Substitutions in a minibinder against a gp6-like head-tail connector protein

The target is a phage gp6-like head-tail connector protein from Clostridium, or possibly one domain of it.

Target sequence: MDLEQVKKFLRVDFSEDDTYITLLIDVAKEYIVDAVGKYDETSARYKLLLFNIVSTLYENRQYTIDRSNEKVAYTLKSIILQLQL

Starting binder, 92 residues: SKEVRKMINKMIDKMDELLEKLEKEPSDENTREFMMALSEAATPSGFFSDDNYEDVFEEMADLAQRFIDDEVDFDEFFEEIKELFEKLKAKR

Modelled complex:
């Protein structure tokens, strides 16, 4: 139940963003698979990593393409590079 | 290697600081800040996949998940995470 767990982690108790958060979960899983080679649904360590990535994307959802979007891309690239070591 | 050991020590020091902050101010924001530091340290692949730490990081991640699922309350989570963190520090 990734959506409900992610919502608890983000402290989101309303449903208006459910579709968006579901999209972010899918995006985060793709980043993890690209970086690590898999996403293990049964691993708490993979879930914590998922929560970190989704939180970063969600907190920056309102930034424009300028410096705000570049900051998000830089942050995710840094995380992915660490995973690939 | 010495570089991996330095990075592990820096991440442990960061988590120690955040855990002290959480003890003084038990808020959702401070809890999430600690959880994000834990997620970075417990990354399933990369330089923290050391056998020495892996079991403790897995226990800490399992505990965090139980807290997010409301299986344990904050007081139980905090007491258990402190105990696990002491085990983690003992492995340095």
């Amino acid at each position: 139940m990734d959506l409900e767990q992610v919502k608890k982690f983000l402290r989101v108790d309303f449903s208006e963003d459910d579709t968006y958060i579901t999209l972010l979960i899918d995006v985060a899983k793709e980043y993890i698979v690209d970086a690590v080679g898999k996403y293990d649904e049964t691993s708490a360590r993979y879930k914590l990593l998922l929560f970190n990535i989704v939180s970063t994307l969600y907190e920056n959802r309102q930034y424009t393409i300028d410096r705000s979007n570049e900051k998000v891309a830089y942050t995710l690239k840094s995380i992915i590079l660490q995973l690939q070591l | 290697s010495k570089e991996v050991r330095k990075m592990i020590n820096k991440m442990i020091d960061k988590m120690d600081e955040l855990l002290e902050k959480l003890e003084k101010e038990p808020s959702d924001e401070n809890t999430r800040e600690f959880m994000m530091a834990l997620s970075e340290a417990a990354t399933p692949s990369g330089f923290f996949s050391d056998d020495n730490y892996e079991d403790v990081f897995e226990e800490m991640a399992d505990l965090a998940q139980r807290f997010i699922d409301d299986e344990v309350d904050f007081d139980e989570f905090f007491e258990e995470i402190k105990e696990l963190f002491e085990k983690l520090k003992a492995k340095r």

The site is largely helical. Target F9, L48 and F51 offer nonpolar surface, with K8, R45 and N52 as polar partners, and the binder meets them with helix 2, helix 3 and adjoining loops. Every structure and binding effect here is a computer prediction, not a measurement. Each step alters the reference, the best design so far.

1. E58K reverses the charge of a helix 3 glutamate that only grazes target R45. In this binder, the substitution is predicted to impair binding. No reliable pose emerges, and so marginal an original contact leaves the cause unclear.

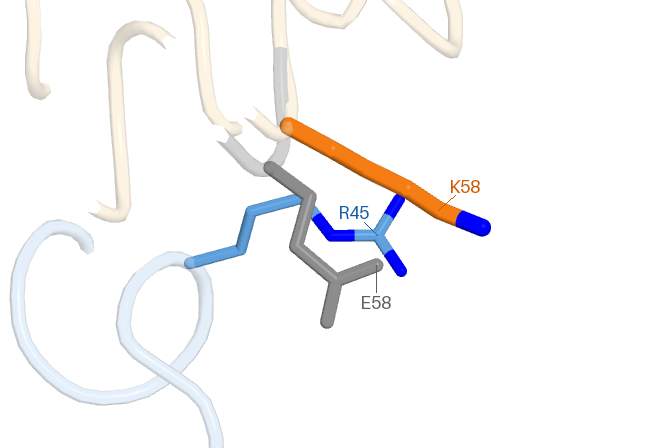
E58K beside target R45, with the old side chain gray, the new one orange and target residues blue. Here and below, any dashes link polar atoms that lie close in one sampled model; only those that persist from model to model count as bonds in the text.

2. E40D shortens an acidic side chain in helix 2 that lightly brushes target N52 and Q82. The variant's predicted binding underperforms the reference. Its placement is uncertain, though aspartate's lower helix propensity could contribute.

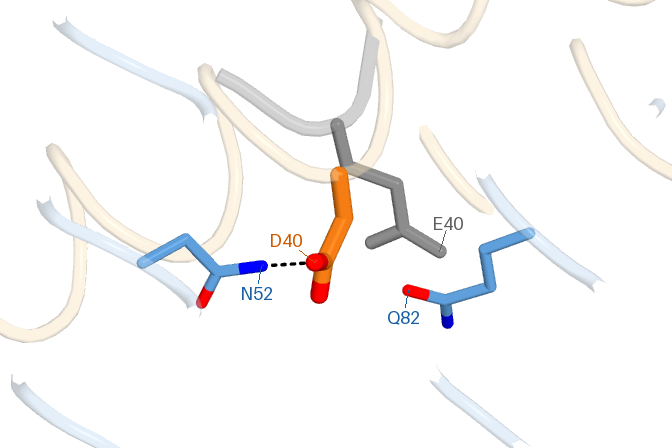
E40D with target N52 and Q82.

3. P44F replaces a loop proline resting against target R45 and Y46. For this variant, the binding prediction is a loss relative to the reference. There is no dependable complex to inspect, but phenylalanine adds bulk and releases proline's backbone restraint, either of which might disturb the loop.

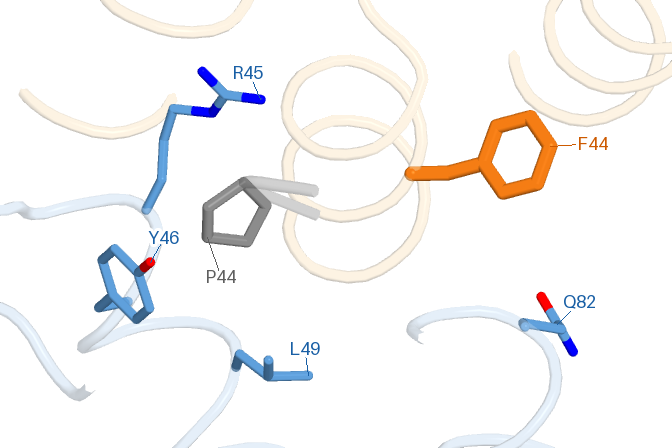
P44F laid onto the earlier pose, with target R45, Y46, L49 and Q82.

4. R32H changes a helix 2 arginine that packs against target F9 and hydrogen-bonds to its backbone. The predicted effect on binding is an improvement. Histidine keeps both interactions, packs against target R11, and hydrogen-bonds to target S55 and E59. Binder M36 gains target F9 and S55, and binder M7 reaches target Q82, while binder F47 leaves target L85. A compact, mostly neutral ring probably sits more comfortably beside R11 than another arginine does. R32H is carried forward.

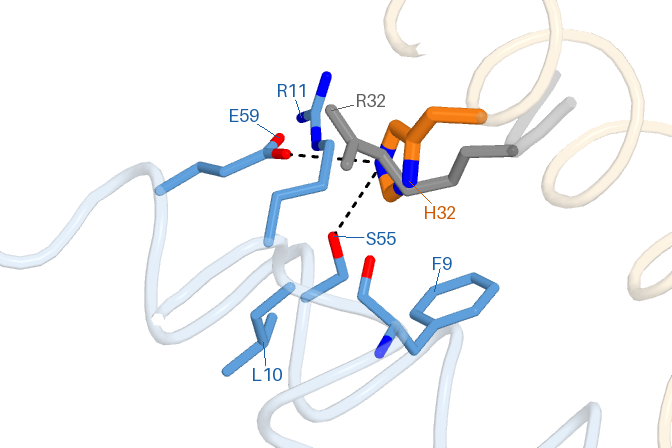
R32H with target F9, L10, R11, S55 and E59.

5. E58L puts leucine in place of the glutamate, which now packs against target R45. Introduced here, it is predicted to impair binding severely. The model finds no convincing pose. A purely nonpolar side chain may be a poor neighbor for the exposed arginine.

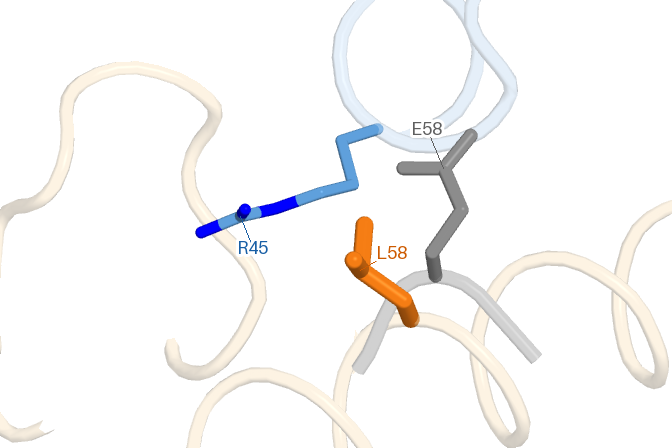
E58L beside target R45.

6. A61L enlarges a helix 3 alanine that lies against target A44 and R45. The variant's computed binding falls far short of the reference. No trustworthy arrangement results, and I suspect the helix approaches too closely here to accommodate leucine.

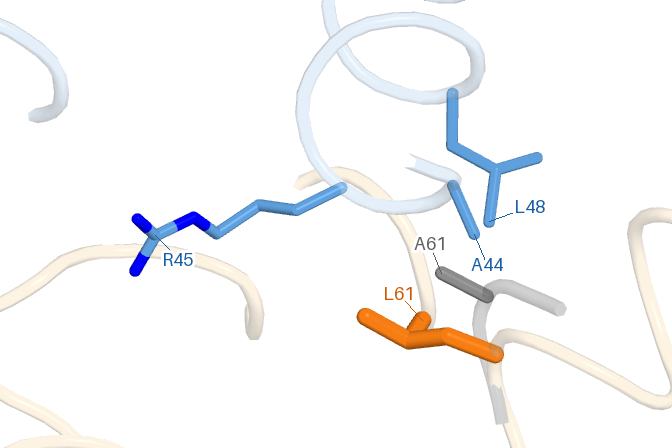
A61L with target A44, R45 and L48.

7. E58K is now tried on the H32 background, where the glutamate lies against target R45. The binding prediction is rough parity with the reference. Lysine keeps the packing despite bringing like charges together. Binder M36 gains a backbone hydrogen bond to target N52 and binder S39 packs on the same residue, while binder M7 loses target Q82. Since lysine is tolerated here and leucine is not, length and polarity may matter more than charge, although step 1 shows that tolerance depends on background. E58 stays.

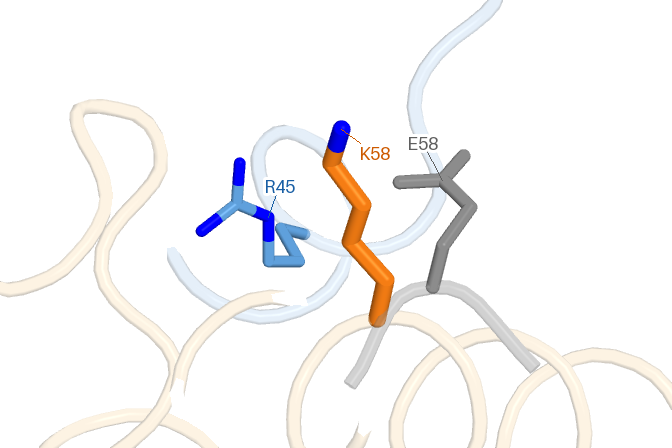
E58K beside target R45.

8. E40D is likewise tried with H32, the glutamate just skimming target N52. Judged against the reference, the effect is a reduction in predicted binding. Aspartate hydrogen-bonds to N52 and binder S39 gains packing there, but binder M7 loses target Q82 and binder T43 loses target I79. The new bond apparently does not repay the lost packing or a possible cost to the helix.

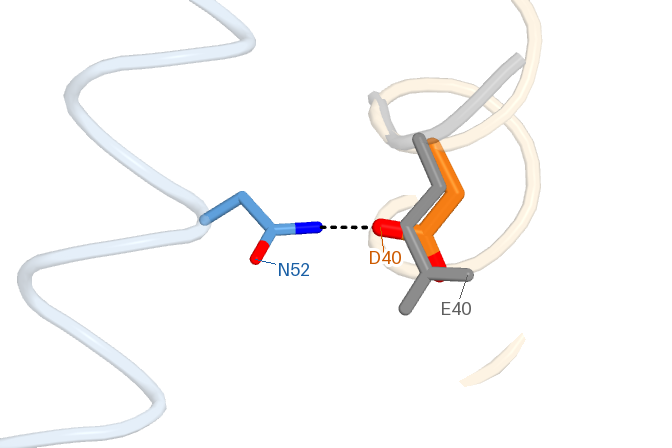
E40D beside target N52.

9. A42R places a long, charged side chain at a helix 2 alanine whose backbone hydrogen-bonds to target R45. The substitution is predicted to weaken binding greatly. No pose is well supported, but crowding and repulsion from R45 are both plausible.

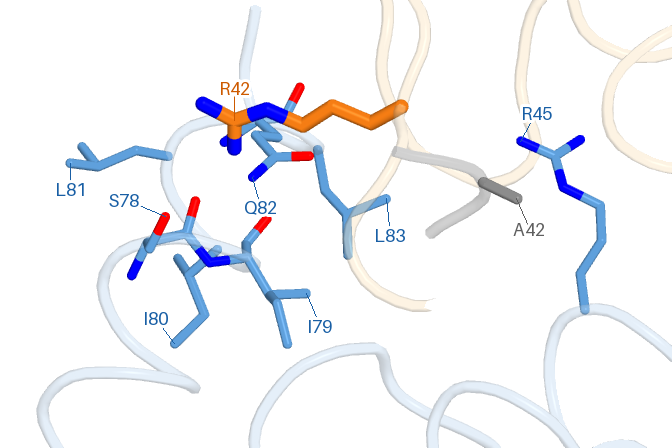
A42R laid onto the earlier pose, with target R45 and S78 through L83.

10. D70N neutralizes a loop aspartate that forms a salt bridge with target K8. The variant's modelled binding parallels the reference. Asparagine hydrogen-bonds to K8 instead, and binder M36 adds a backbone hydrogen bond to target N52. A polar partner seems sufficient for this lysine. The reference keeps D70.

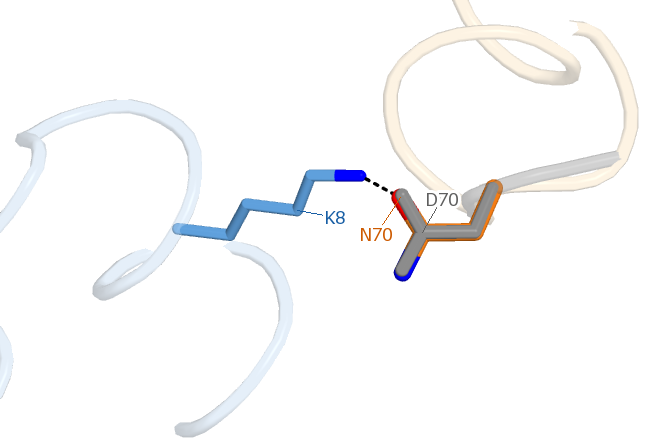
D70N beside target K8.

11. L38F swaps an aromatic ring for the helix 2 leucine that packs against target L48. The result is a large predicted loss of binding relative to the reference. Docking becomes uncertain, perhaps because a flat, rigid ring cannot fit the space leucine fills.

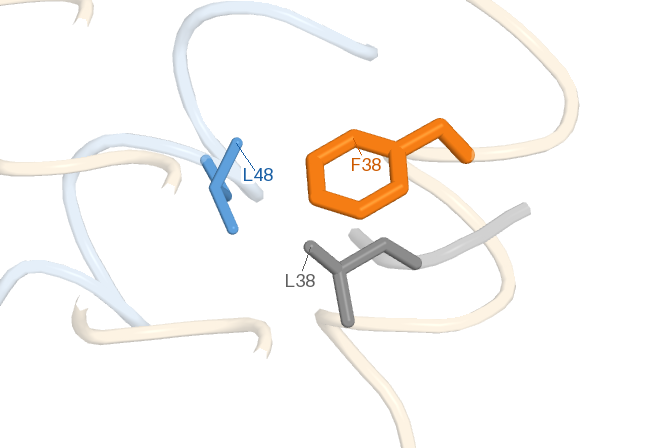
L38F beside target L48.

12. S39D adds charge at a helix 2 serine that began by packing on target L48 and hydrogen-bonding to target N52. The computed effect on binding is a steep reduction. No credible pose is found. The likely problem is a carboxylate stripped of water against a largely nonpolar surface.

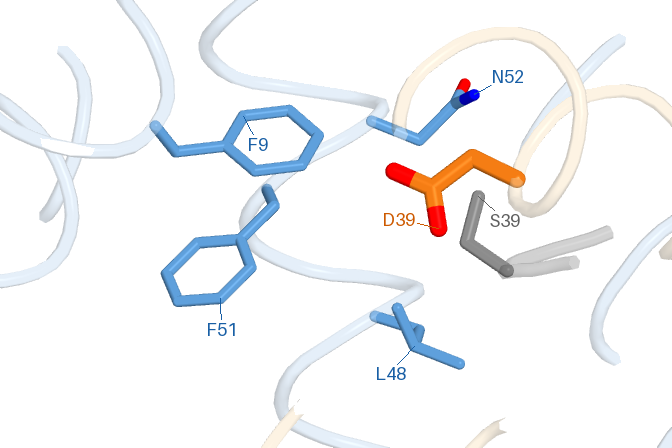
S39D with target F9, L48, F51 and N52.

13. L38W puts the largest aromatic side chain in place of the leucine contacting target L48. In this binder, it is predicted to impair binding heavily. The complex is poorly defined. Taken with phenylalanine, this suggests that the position has little room for a ring.

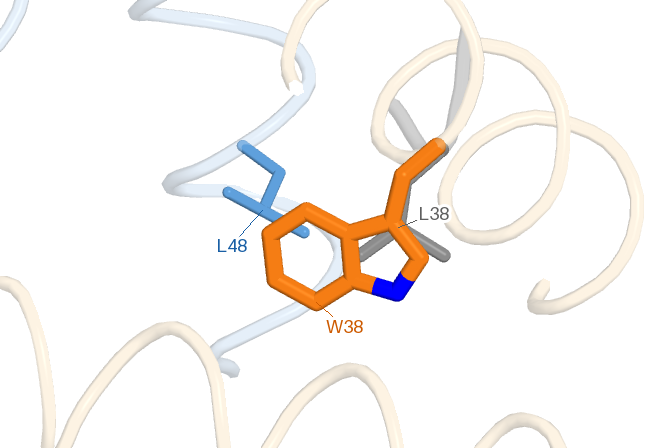
L38W laid onto the earlier pose, beside target L48.

14. G46I gives a branched side chain to a loop glycine that scarcely reaches target L83. The variant's predicted binding outperforms the reference. Isoleucine packs against target V36, R45, Y46 and L49, probably helping by covering nonpolar surface that glycine cannot. The effects spread along helix 2: binder E29 forms a salt bridge with target R11, and binder S39 and A42 pack on target N52 and L48, respectively. Binder H32 gives up its contacts with target F9 and its hydrogen bond to target S55. G46I joins R32H in the reference.

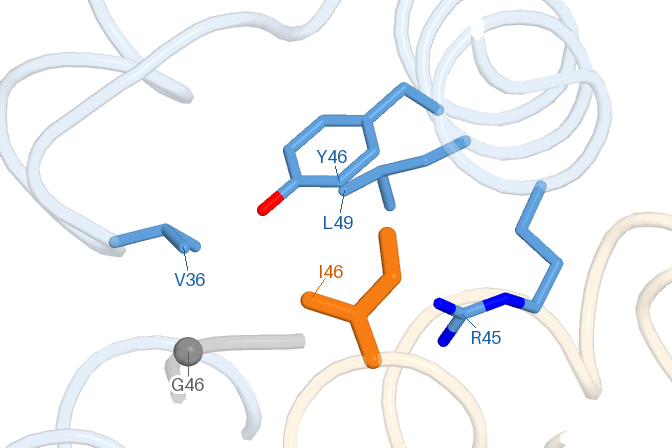
G46I with target V36, R45, Y46 and L49, the old binder laid onto the new pose.

15. T43Q lengthens a loop threonine that packs against target I79. The binding prediction is a gain over the reference. Glutamine trades that packing for a hydrogen bond to target N52, and its longer reach and amide tip plausibly suit the asparagine. The reference now carries R32H, G46I and T43Q.

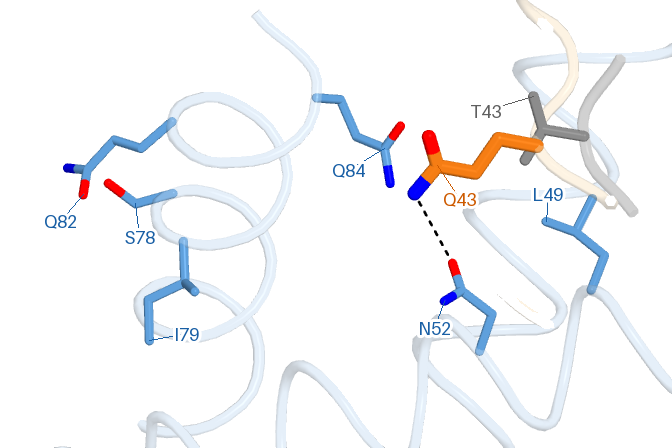
T43Q with target L49, N52, S78, I79, Q82 and Q84.

16. S45I makes a loop serine hydrophobic at a position that now has no persistent target contact. The expected effect on binding is a sharp reduction. There is no reliable pose, and contacts do not explain the result. The loop's own shape may depend on a small polar residue.

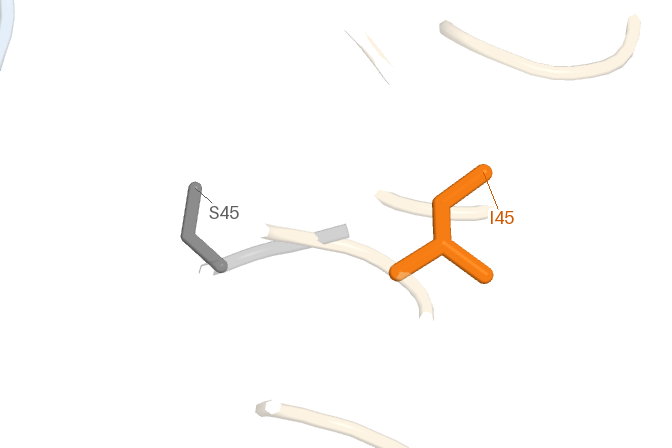
S45I laid onto the earlier pose, with no target residue near enough to be drawn.

17. A61V adds two methyl groups to the alanine, which now sits against target A44 and L48. The substitution is predicted to impair binding drastically. The binder cannot be placed with confidence. With valine and leucine both costly, a tight steric limit is the simplest reading.

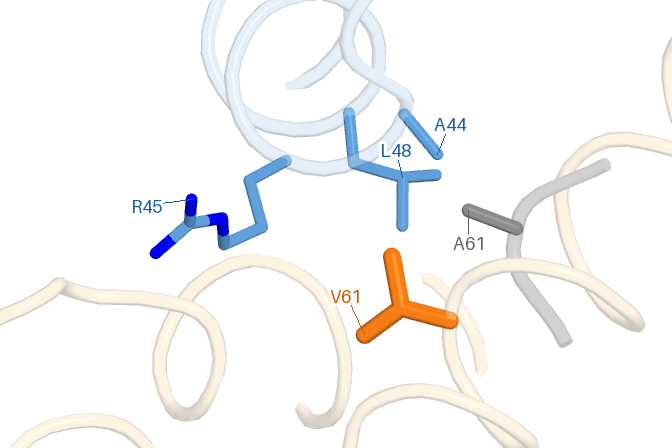
A61V with target A44, R45 and L48.

18. S39D is tried in the triply substituted binder, where the serine packs against target F9, L48 and N52. The variant's predicted binding lies far below the reference. As in step 12, no settled pose appears, consistent with a position too enclosed and nonpolar for aspartate.

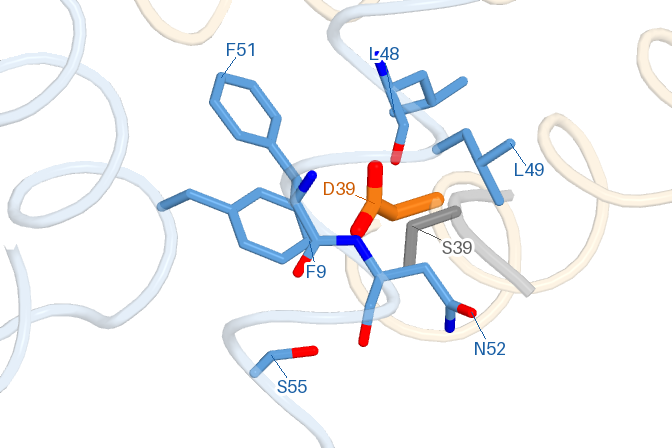
S39D laid onto the earlier pose, with target F9, L48, L49, F51, N52 and S55.

The best design overall is that of step 15, carrying R32H, T43Q and G46I. It is predicted to bind far better than the start, and its interface is modelled with confidence.

Final binder: SKEVRKMINKMIDKMDELLEKLEKEPSDENTHEFMMALSEAAQPSIFFSDDNYEDVFEEMADLAQRFIDDEVDFDEFFEEIKELFEKLKAKR

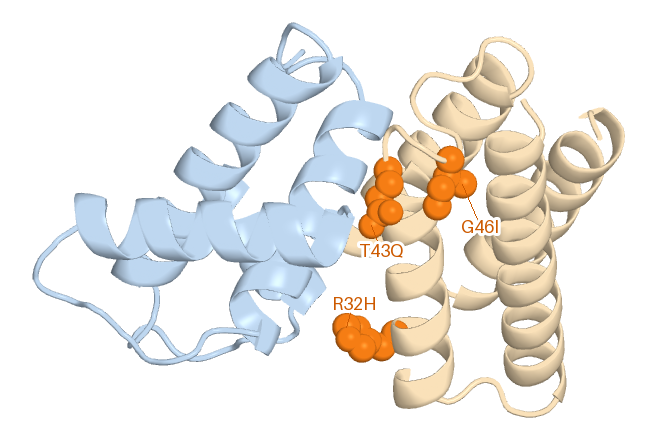
The final complex, target pale blue and binder pale orange, with side chains that differ from the start as orange spheres.

The predictions favor a close-fitting nonpolar core over target F9, L48 and F51, supplied by binder M35, M36, L38, S39, A42, A61 and I68. Leucine suits position 38, and small, uncharged side chains suit 39, 42 and 61. Aromatic rings at 38, aspartate at 39, arginine at 42 and branched residues at 61 all bring large predicted losses.

In the loop, the models prefer glutamine at 43 to reach target N52, proline at 44, serine at 45 and isoleucine at 46, and they disfavor phenylalanine at 44 and isoleucine at 45. Target V36, R45, Y46 and L49 seem to want hydrophobic cover. In the final model, however, binder F48 provides it rather than I46, so the isoleucine may help partly by shaping the loop.

Around the rim, the predictions favor polar partners. Binder H32 and E29 meet target R11, binder E54 and E58 form salt bridges with target R45, and binder D69 hydrogen-bonds to target Q5. Target K8 accepts either aspartate or asparagine at binder position 70. Glutamate is the safest choice tested at 40 and 58, with aspartate to be avoided at the former and leucine at the latter.